Scientist: The target is a DUF5063 domain-containing protein from an unclassified Hymenobacter, and the binder is a nanobody of 113 residues.

Target sequence: MKYVPLVEMLGSESFQRFTTLSRHYCLLIESKEPVVPEAFLKQMQQVLLDLYSAALKLEWIDLQTNVEPEVPKTNLPLILRVIEGKLAAYRYYWSVFDPVSMDDIEPSCGDLHDDLGDIYKELKYSLLVFDLQTADSQENAAWQFKNDFVSHWSDHCINALRALHFFIQKVEN

Starting nanobody: DVQLQASGGGSVQAGGSLRLSCVASQNIVNARDLGWYRQVPGSQRERVALISKAGKIYAGSVEGRFTISRDNAKNSIYLQMNNLKPEDSAVYYCRASLSGKYWGQGTQVTVSS

In silico complex, binder last:
């Protein structure tokens, strides 16, 4: 496994861009300001494209700390209600479970609200850890951002982007 | 939600071995990471071993002596602990990162000199 030093990662433009975009994403989800659902579709499309691009540049660090900080858990049911209020009926879409398995031909129902909520939950956790501002917390968060992207929310992000693409086309045509 | 049942702790002489087991109530195939942690009274809980897509990660103090593994068919996570030292004495907790972070109840390991 190829690793970069933590100090190099924290000071890199790519990491700082990733954290800036992550905060922006979380703030857009959290906002209670009224938004037209169609405008929010476009906001989510742009921020998720930028976030995915930034996340691809994340590097692995050699996790030295064995300390695991505690931070508040996300109230996911509340966040999902906020997302529903912003997007209303722009929610369900068709996909397949494993899109590169040629034997996987059964459609499955994707959920854009779940995709956005899962991305929010994982990013928010690591941002809260990062903002504890200790060396151990920043190391944990830097590692966790990469791990959560490659292991889970990268799929949600791509699925959400596909759904957003088709929802926006339907609205504009 | 997800429940994790840890077992396999006990008392052992220095130089001995123990194998910890942790059984999950849900499928662990798609876990983001799986780990073992330990805590002594009055101290912060510490990561001992982790399985992720980055591979297996060990605390420096246990590297070469401990091995983390998983058995997806049995929804189980294991920690093989060899050449145990008194400083390995702690309550050991398994953790699974699935939809959230879920912890086992802990199993006591006591190593006498």
């Amino acid at each position: 496994m190829k690793y970069v030093p933590l100090v190099e990662m924290l000071g890199s433009e790519s990491f700082q861009r990733f954290t800036t975009l992550s905060r922006h994403y979380c703030l857009l989800i959290e906002s209670k300001e009224p938004v037209v659902p169609e405008a929010f579709l476009k906001q989510m499309q742009q921020v998720l494209l930028d976030l995915y691009s930034a996340a691809l540049k994340l590097e692995w660090i050699d996790l030295q700390t064995n300390v695991e900080p505690e931070v508040p858990k996300t109230n996911l049911p509340l966040i999902l209600r906020v997302i529903e209020g912003k997007l209303a009926a722009y929610r369900y879409y068709w996909s397949v479970f494993d899109p590169v398995s040629m034997d996987d031909i059964e459609p499955s129902c994707g959920d854009l609200h779940d995709d956005l909520g899962d991305i929010y939950k994982e990013l928010k956790y690591s941002l809260l850890v990062f903002d504890l501002q200790t060396a151990d917390s920043q190391e944990n968060a830097a590692w966790q951002f990469k791990n959560d992207f490659v292991s889970h929310w990268s799929d949600h992000c791509i699925n959400a982007l596909r759904a957003l693409h088709f929802f926006i086309q339907k609205v504009e045509n | 939600d997800v429940q994790l049942q840890a077992s396999g702790g006990g008392s052992v002489q220095a130089g001995g071995s123990l194998r910890l087991s942790c059984v999950a109530s849900q499928n662990i195939v798609n876990a983001r990471d799986l780990g073992w942690y330990r805590q002594v009274p009055g101290s912060q809980r510490e990561r001992v071993a982790l399985i992720s897509k980055a591979g297996k990660i060990y605390a420096g103090s246990v590297e070469g002596r401990f091995t983390i593994s998983r058995d997806n068919a049995k929804n189980s996570i294991y920690l093989q602990m060899n050449n145990l030292k008194p400083e390995d004495s702690a309550v050991y907790y398994c953790r699974a990162s699935l939809s959230g972070k879920y912890w086992g109840q802990g199993t006591q390991v006591t190593v006498s000199s």

Where do they meet?

Colleague: The site spans target helices bearing E122, W143, N147 and D148, and loops bearing W60, L63 and E68. All structures and binding effects here are computed, not measured. Numbering runs sequentially along each chain, without an antibody scheme.

Scientist: Each step mutates the parent, the best nanobody so far. Is the interaction likely to be reinforced by R to Y at position 95, in CDR3?

Colleague: No, likely undermined severely. R95 forms a salt bridge with the target's E68, while the variant has no reliable docked position. Losing the positive charge is a plausible cause.

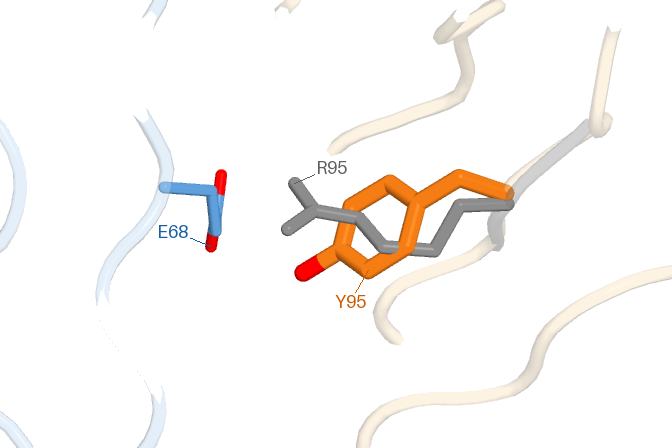
R to Y at position 95, overlaid on the parent's pose near target E68, with the old side chain gray, the new orange and target residues blue. In every panel, a dashed line is a polar contact in that particular model; only those that persist from model to model count as bonds in the text.

Scientist: Suppose I say R to V at position 95 would impair recognition. True?

Colleague: True, predicted recognition is greatly impaired. Valine has neither the reach nor the charge to pair with the target's E68, and no dependable binding arrangement emerges.

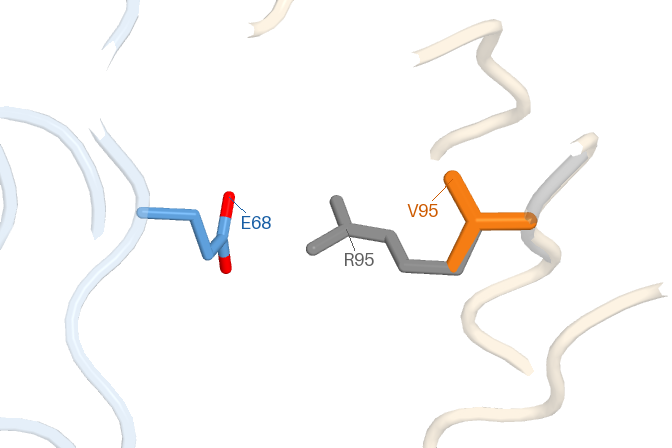
R to V at position 95, overlaid on the parent's pose near target E68.

Scientist: With S to E at position 52, in CDR2, does the variant bind more tightly than the parent?

Colleague: No, far less tightly, by prediction. S52 rests against the target's W143. The variant's placement is uncertain, but a longer, charged side chain may fit poorly beside that ring.

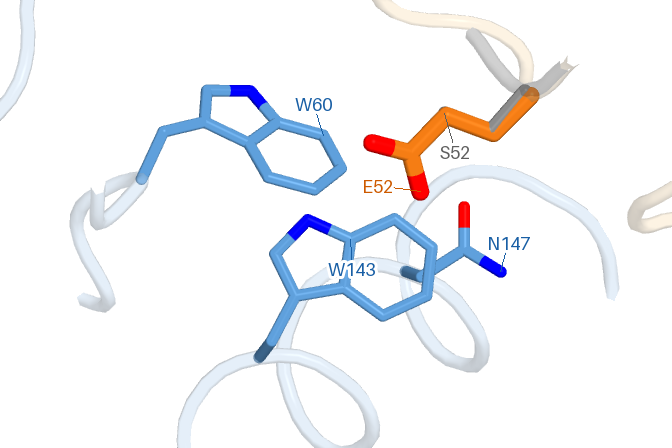
S to E at position 52, overlaid on the parent's pose near target W60, W143 and N147.

Scientist: Is binding diminished by L to P at position 50, also in CDR2?

Colleague: Yes, predicted binding is sharply diminished. Leucine lies against the target's W143, and the proline variant finds no convincing fit. Proline could both shrink that hydrophobic contact and distort the backbone.

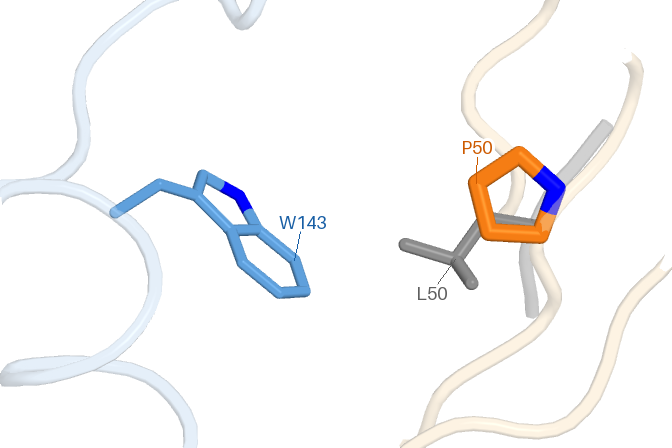
L to P at position 50, overlaid on the parent's pose near target W143.

Scientist: Is S to T at position 52 likely to reinforce the interaction?

Colleague: No, it likely undermines it badly. Threonine keeps the hydroxyl and adds just a methyl group, yet the complex becomes uncertain. Perhaps there is no room for branching where serine meets the target's W143.

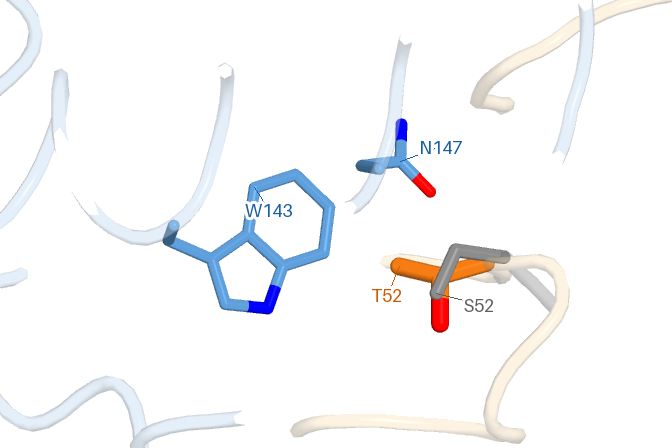
S to T at position 52, overlaid on the parent's pose near target W143 and N147.

Scientist: D to Y at position 33, in CDR1, would impair recognition. True?

Colleague: Not true; predicted recognition improves greatly. Aspartate hydrogen bonds to the target's N147, whereas tyrosine lies against its W143 and hydrogen bonds to its E68. The ring and hydroxyl seem well suited to this aromatic and acidic patch. The target's E70 also gains a salt bridge with binder R95 and a hydrogen bond with binder W103. This variant becomes the parent.

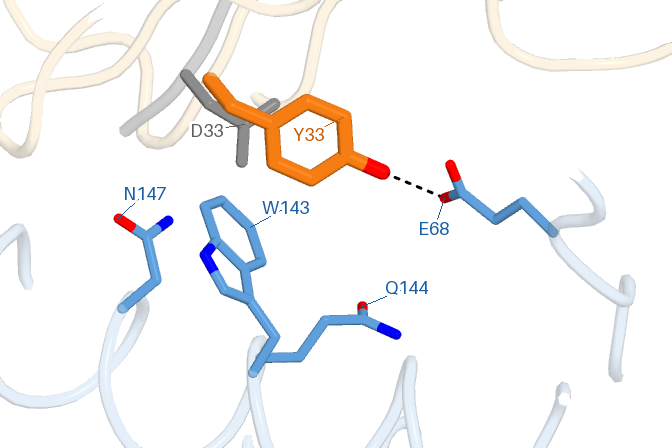
D to Y at position 33, with target E68, W143, Q144 and N147.

Scientist: Does Y to F at position 33 give tighter binding than this parent has?

Colleague: No, modelled binding is weaker. Phenylalanine still meets the target's W143 but cannot hydrogen bond to its E68, and binder Y37 stops packing against that glutamate. This suggests the hydroxyl contributes something beyond the ring.

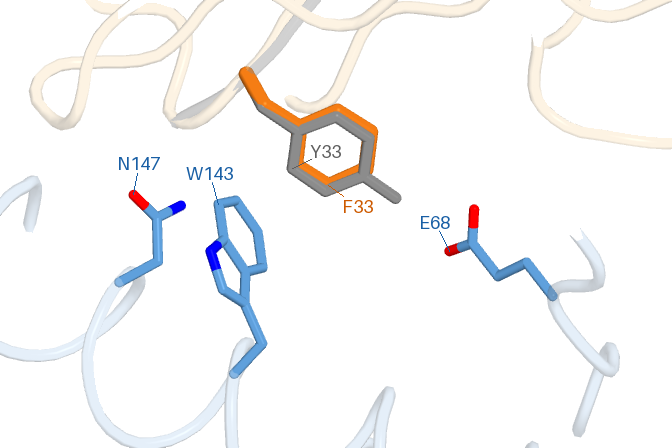
Y to F at position 33, with target E68, W143 and N147.

Scientist: Is binding diminished with I to D at position 57, in CDR2?

Colleague: Yes, it is expected to fall steeply. Isoleucine nestles against the target's L63 and W143. The variant cannot be placed reliably, probably because a carboxylate is costly to bury in that hydrophobic patch.

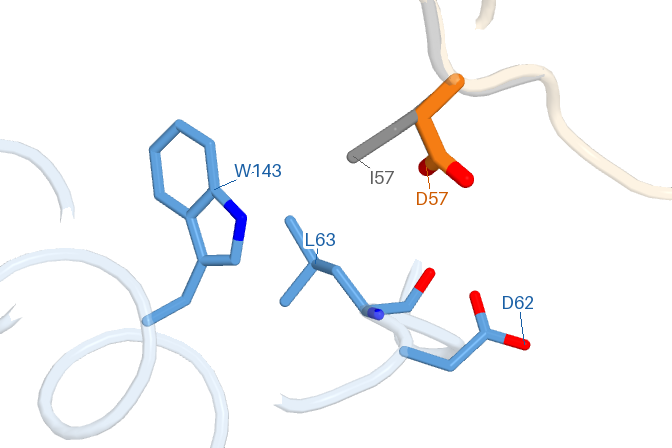
I to D at position 57, overlaid on the parent's pose near target D62, L63 and W143.

Scientist: Is the interaction likely to be reinforced by R to Y at position 32, in CDR1?

Colleague: No, likely much undermined. Arginine forms salt bridges with the target's E122 and D148. Tyrosine hydrogen bonds to E122, touches the target's S151 and H152, and keeps the backbone bond to its N147. Those neutral contacts apparently cannot replace the charge pairing.

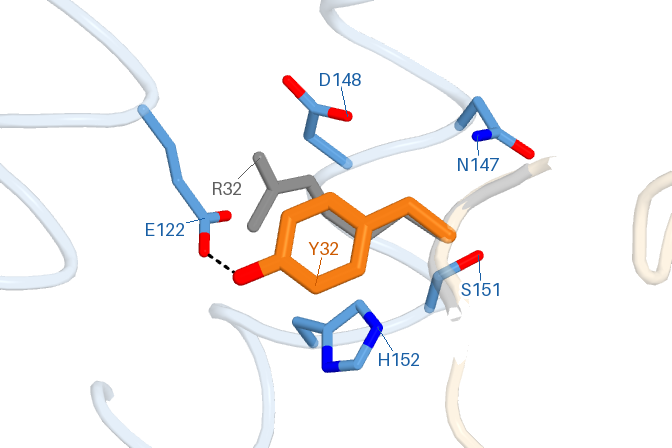
R to Y at position 32, with target E122, N147, D148, S151 and H152.

Scientist: Y to R at position 33 would impair recognition. Is that true?

Colleague: True, computed recognition is heavily impaired. No trustworthy complex takes the place of the one where tyrosine engages the target's W143 and E68. Even with an acid nearby, positive charge seems a poor substitute for the ring and hydroxyl.

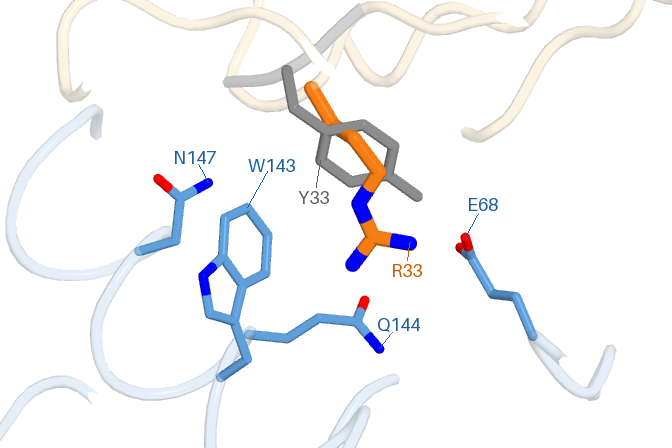
Y to R at position 33, overlaid on the parent's pose near target E68, W143, Q144 and N147.

Scientist: Does the variant with I to W at position 57 bind more tightly than the parent?

Colleague: No, it is predicted to bind less tightly. Tryptophan keeps contact with the target's L63 and W143 and extends to its M1 and W60. Binder E46, S52 and K101 gain hydrogen bonds to target N66, N147 and Y125, respectively. However, S52 no longer rests on W143, and the salt bridges from binder R32 to target D148 and binder R95 to target E70 disappear. The bulky ring may shift the interface at a net cost.

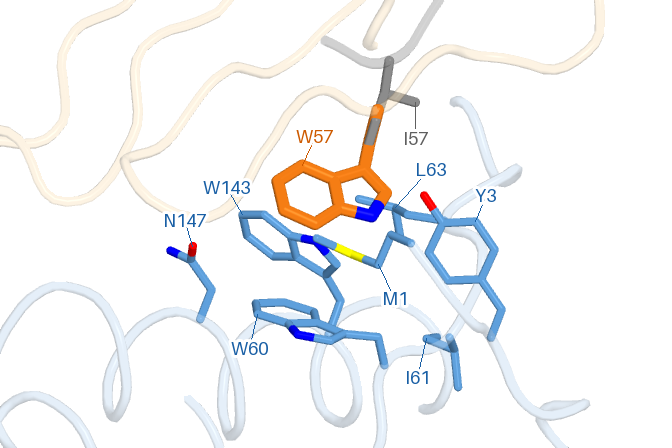
I to W at position 57, with target residues including M1, W60, L63 and W143.

Scientist: Does L to Y at position 98, in CDR3, diminish binding?

Colleague: Yes, the predicted loss is large. Neither residue makes a lasting contact with the target, so the contacts do not explain it.

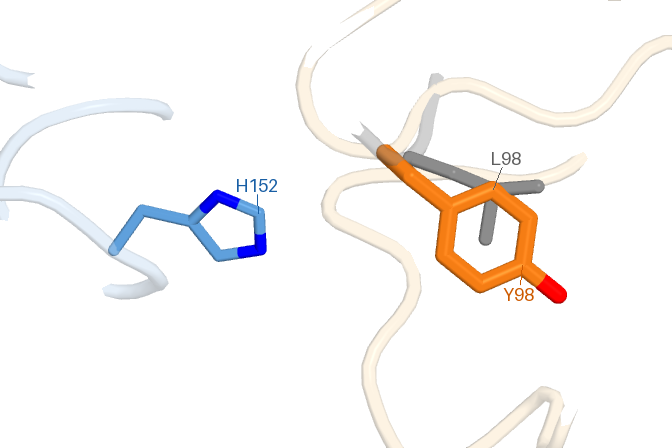
L to Y at position 98, with target H152.

Scientist: Is G to D at position 100, in CDR3, likely to reinforce the interaction?

Colleague: Yes, it likely does. Glycine has no consistent partner, while aspartate settles against the target's K73. Their opposite charges may help, although the modelled contact is packing rather than a salt bridge. D100 joins Y33 in the parent.

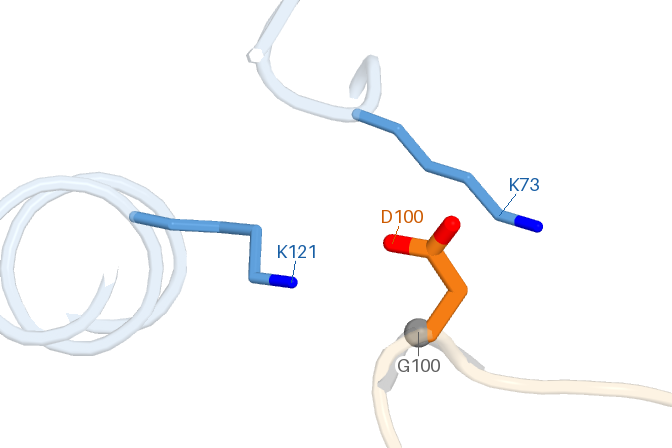
G to D at position 100, with target K73 and K121.

Scientist: R to N at position 95 would impair recognition. True?

Colleague: True, and severely, in the prediction. Arginine now bridges to the target's E68 and E70, whereas short, neutral asparagine holds no stable contact. Binder Y33 and Y37 lose their hydrogen bonds to E68, and binder S99 loses its backbone bond to target K121. Although binder W103 gains contact with E68, R95 appears to support a wider network.

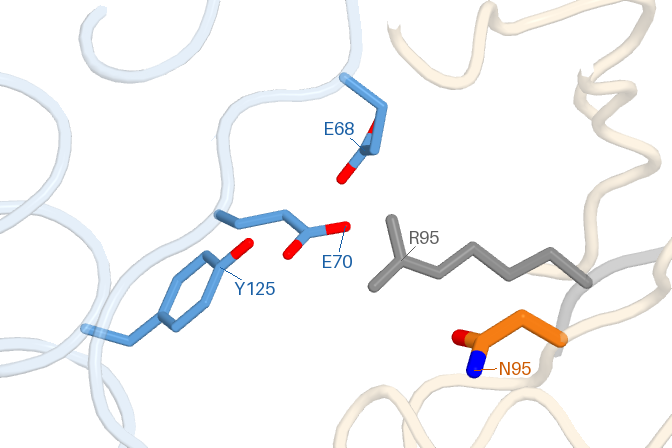
R to N at position 95, with target E68, E70 and Y125.

Scientist: With K to T at position 101, in CDR3, is binding tighter than the parent's?

Colleague: No, it is expected to be weaker. Lysine lies along the target's Y125, hydrogen bonds to its Q144 and makes a backbone bond to its K73. Threonine only grazes K73. Binder D100 also loses K73, and binder R95 and W103 lose their bonds to target E70, so lysine's reach may help seat the loop.

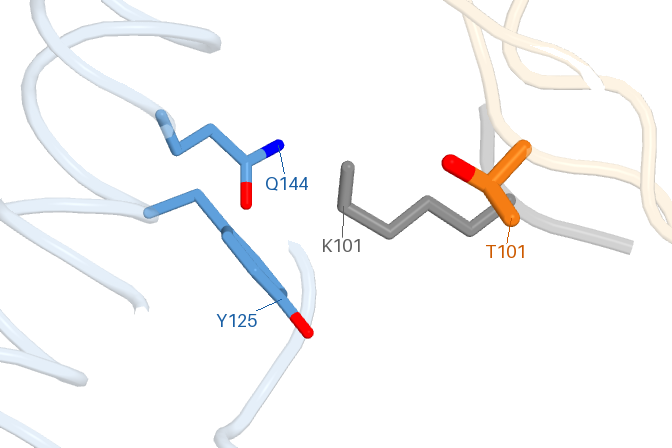
K to T at position 101, with target Y125 and Q144.

Scientist: Is binding diminished by S to L at position 52?

Colleague: Yes, computed binding is greatly diminished. Serine's contact with the target's W143 gives way to an unresolved complex. As with glutamate and threonine, the larger side chain may cause crowding.

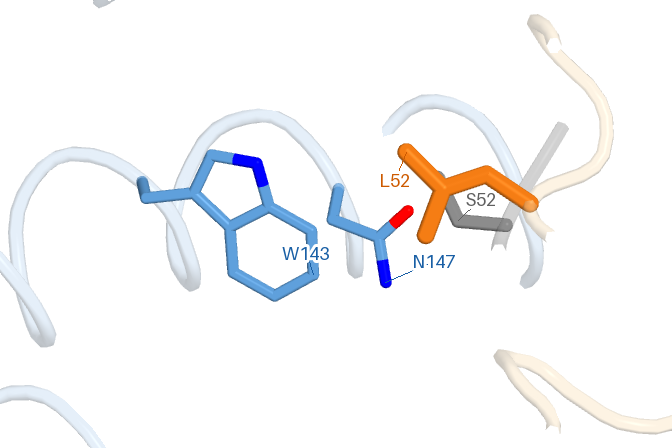
S to L at position 52, overlaid on the parent's pose near target W143 and N147.

Scientist: Which design comes out best overall?

Colleague: The one carrying D to Y at position 33 and G to D at position 100. It is predicted to bind far better than the starting nanobody, with a confidently modelled interface.

Final sequence: DVQLQASGGGSVQAGGSLRLSCVASQNIVNARYLGWYRQVPGSQRERVALISKAGKIYAGSVEGRFTISRDNAKNSIYLQMNNLKPEDSAVYYCRASLSDKYWGQGTQVTVSS

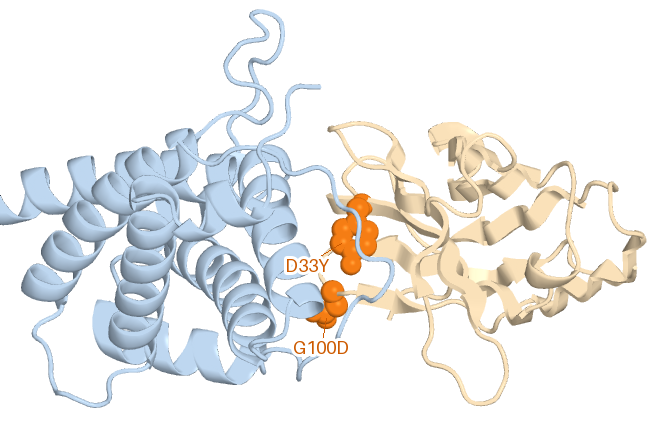
The whole final complex, with the target pale blue, the binder pale orange and side chains that differ from the start as orange spheres.

Scientist: So what does this target want from a binder?

Colleague: The predictions favor arginines facing its acidic patches: binder R32 for target E122 and D148, and binder R95 for target E68 and E70. Around the target's W143, they favor hydrophobic L50 and I57, a small serine at 52, and a tyrosine at 33 whose hydroxyl reaches E68. In CDR3, they favor aspartate at 100 beside target K73 and a long lysine at 101 along target Y125. The binder's framework residues Y37 and R47 also engage E68, though no mutation tests them.

The predictions argue against neutral replacements at 32 or 95, larger residues at 52, proline at 50, and aspartate or tryptophan at 57. They also disfavor trading Y33 for phenylalanine or arginine, shortening K101 to threonine and, for reasons the contacts leave open, placing tyrosine at 98.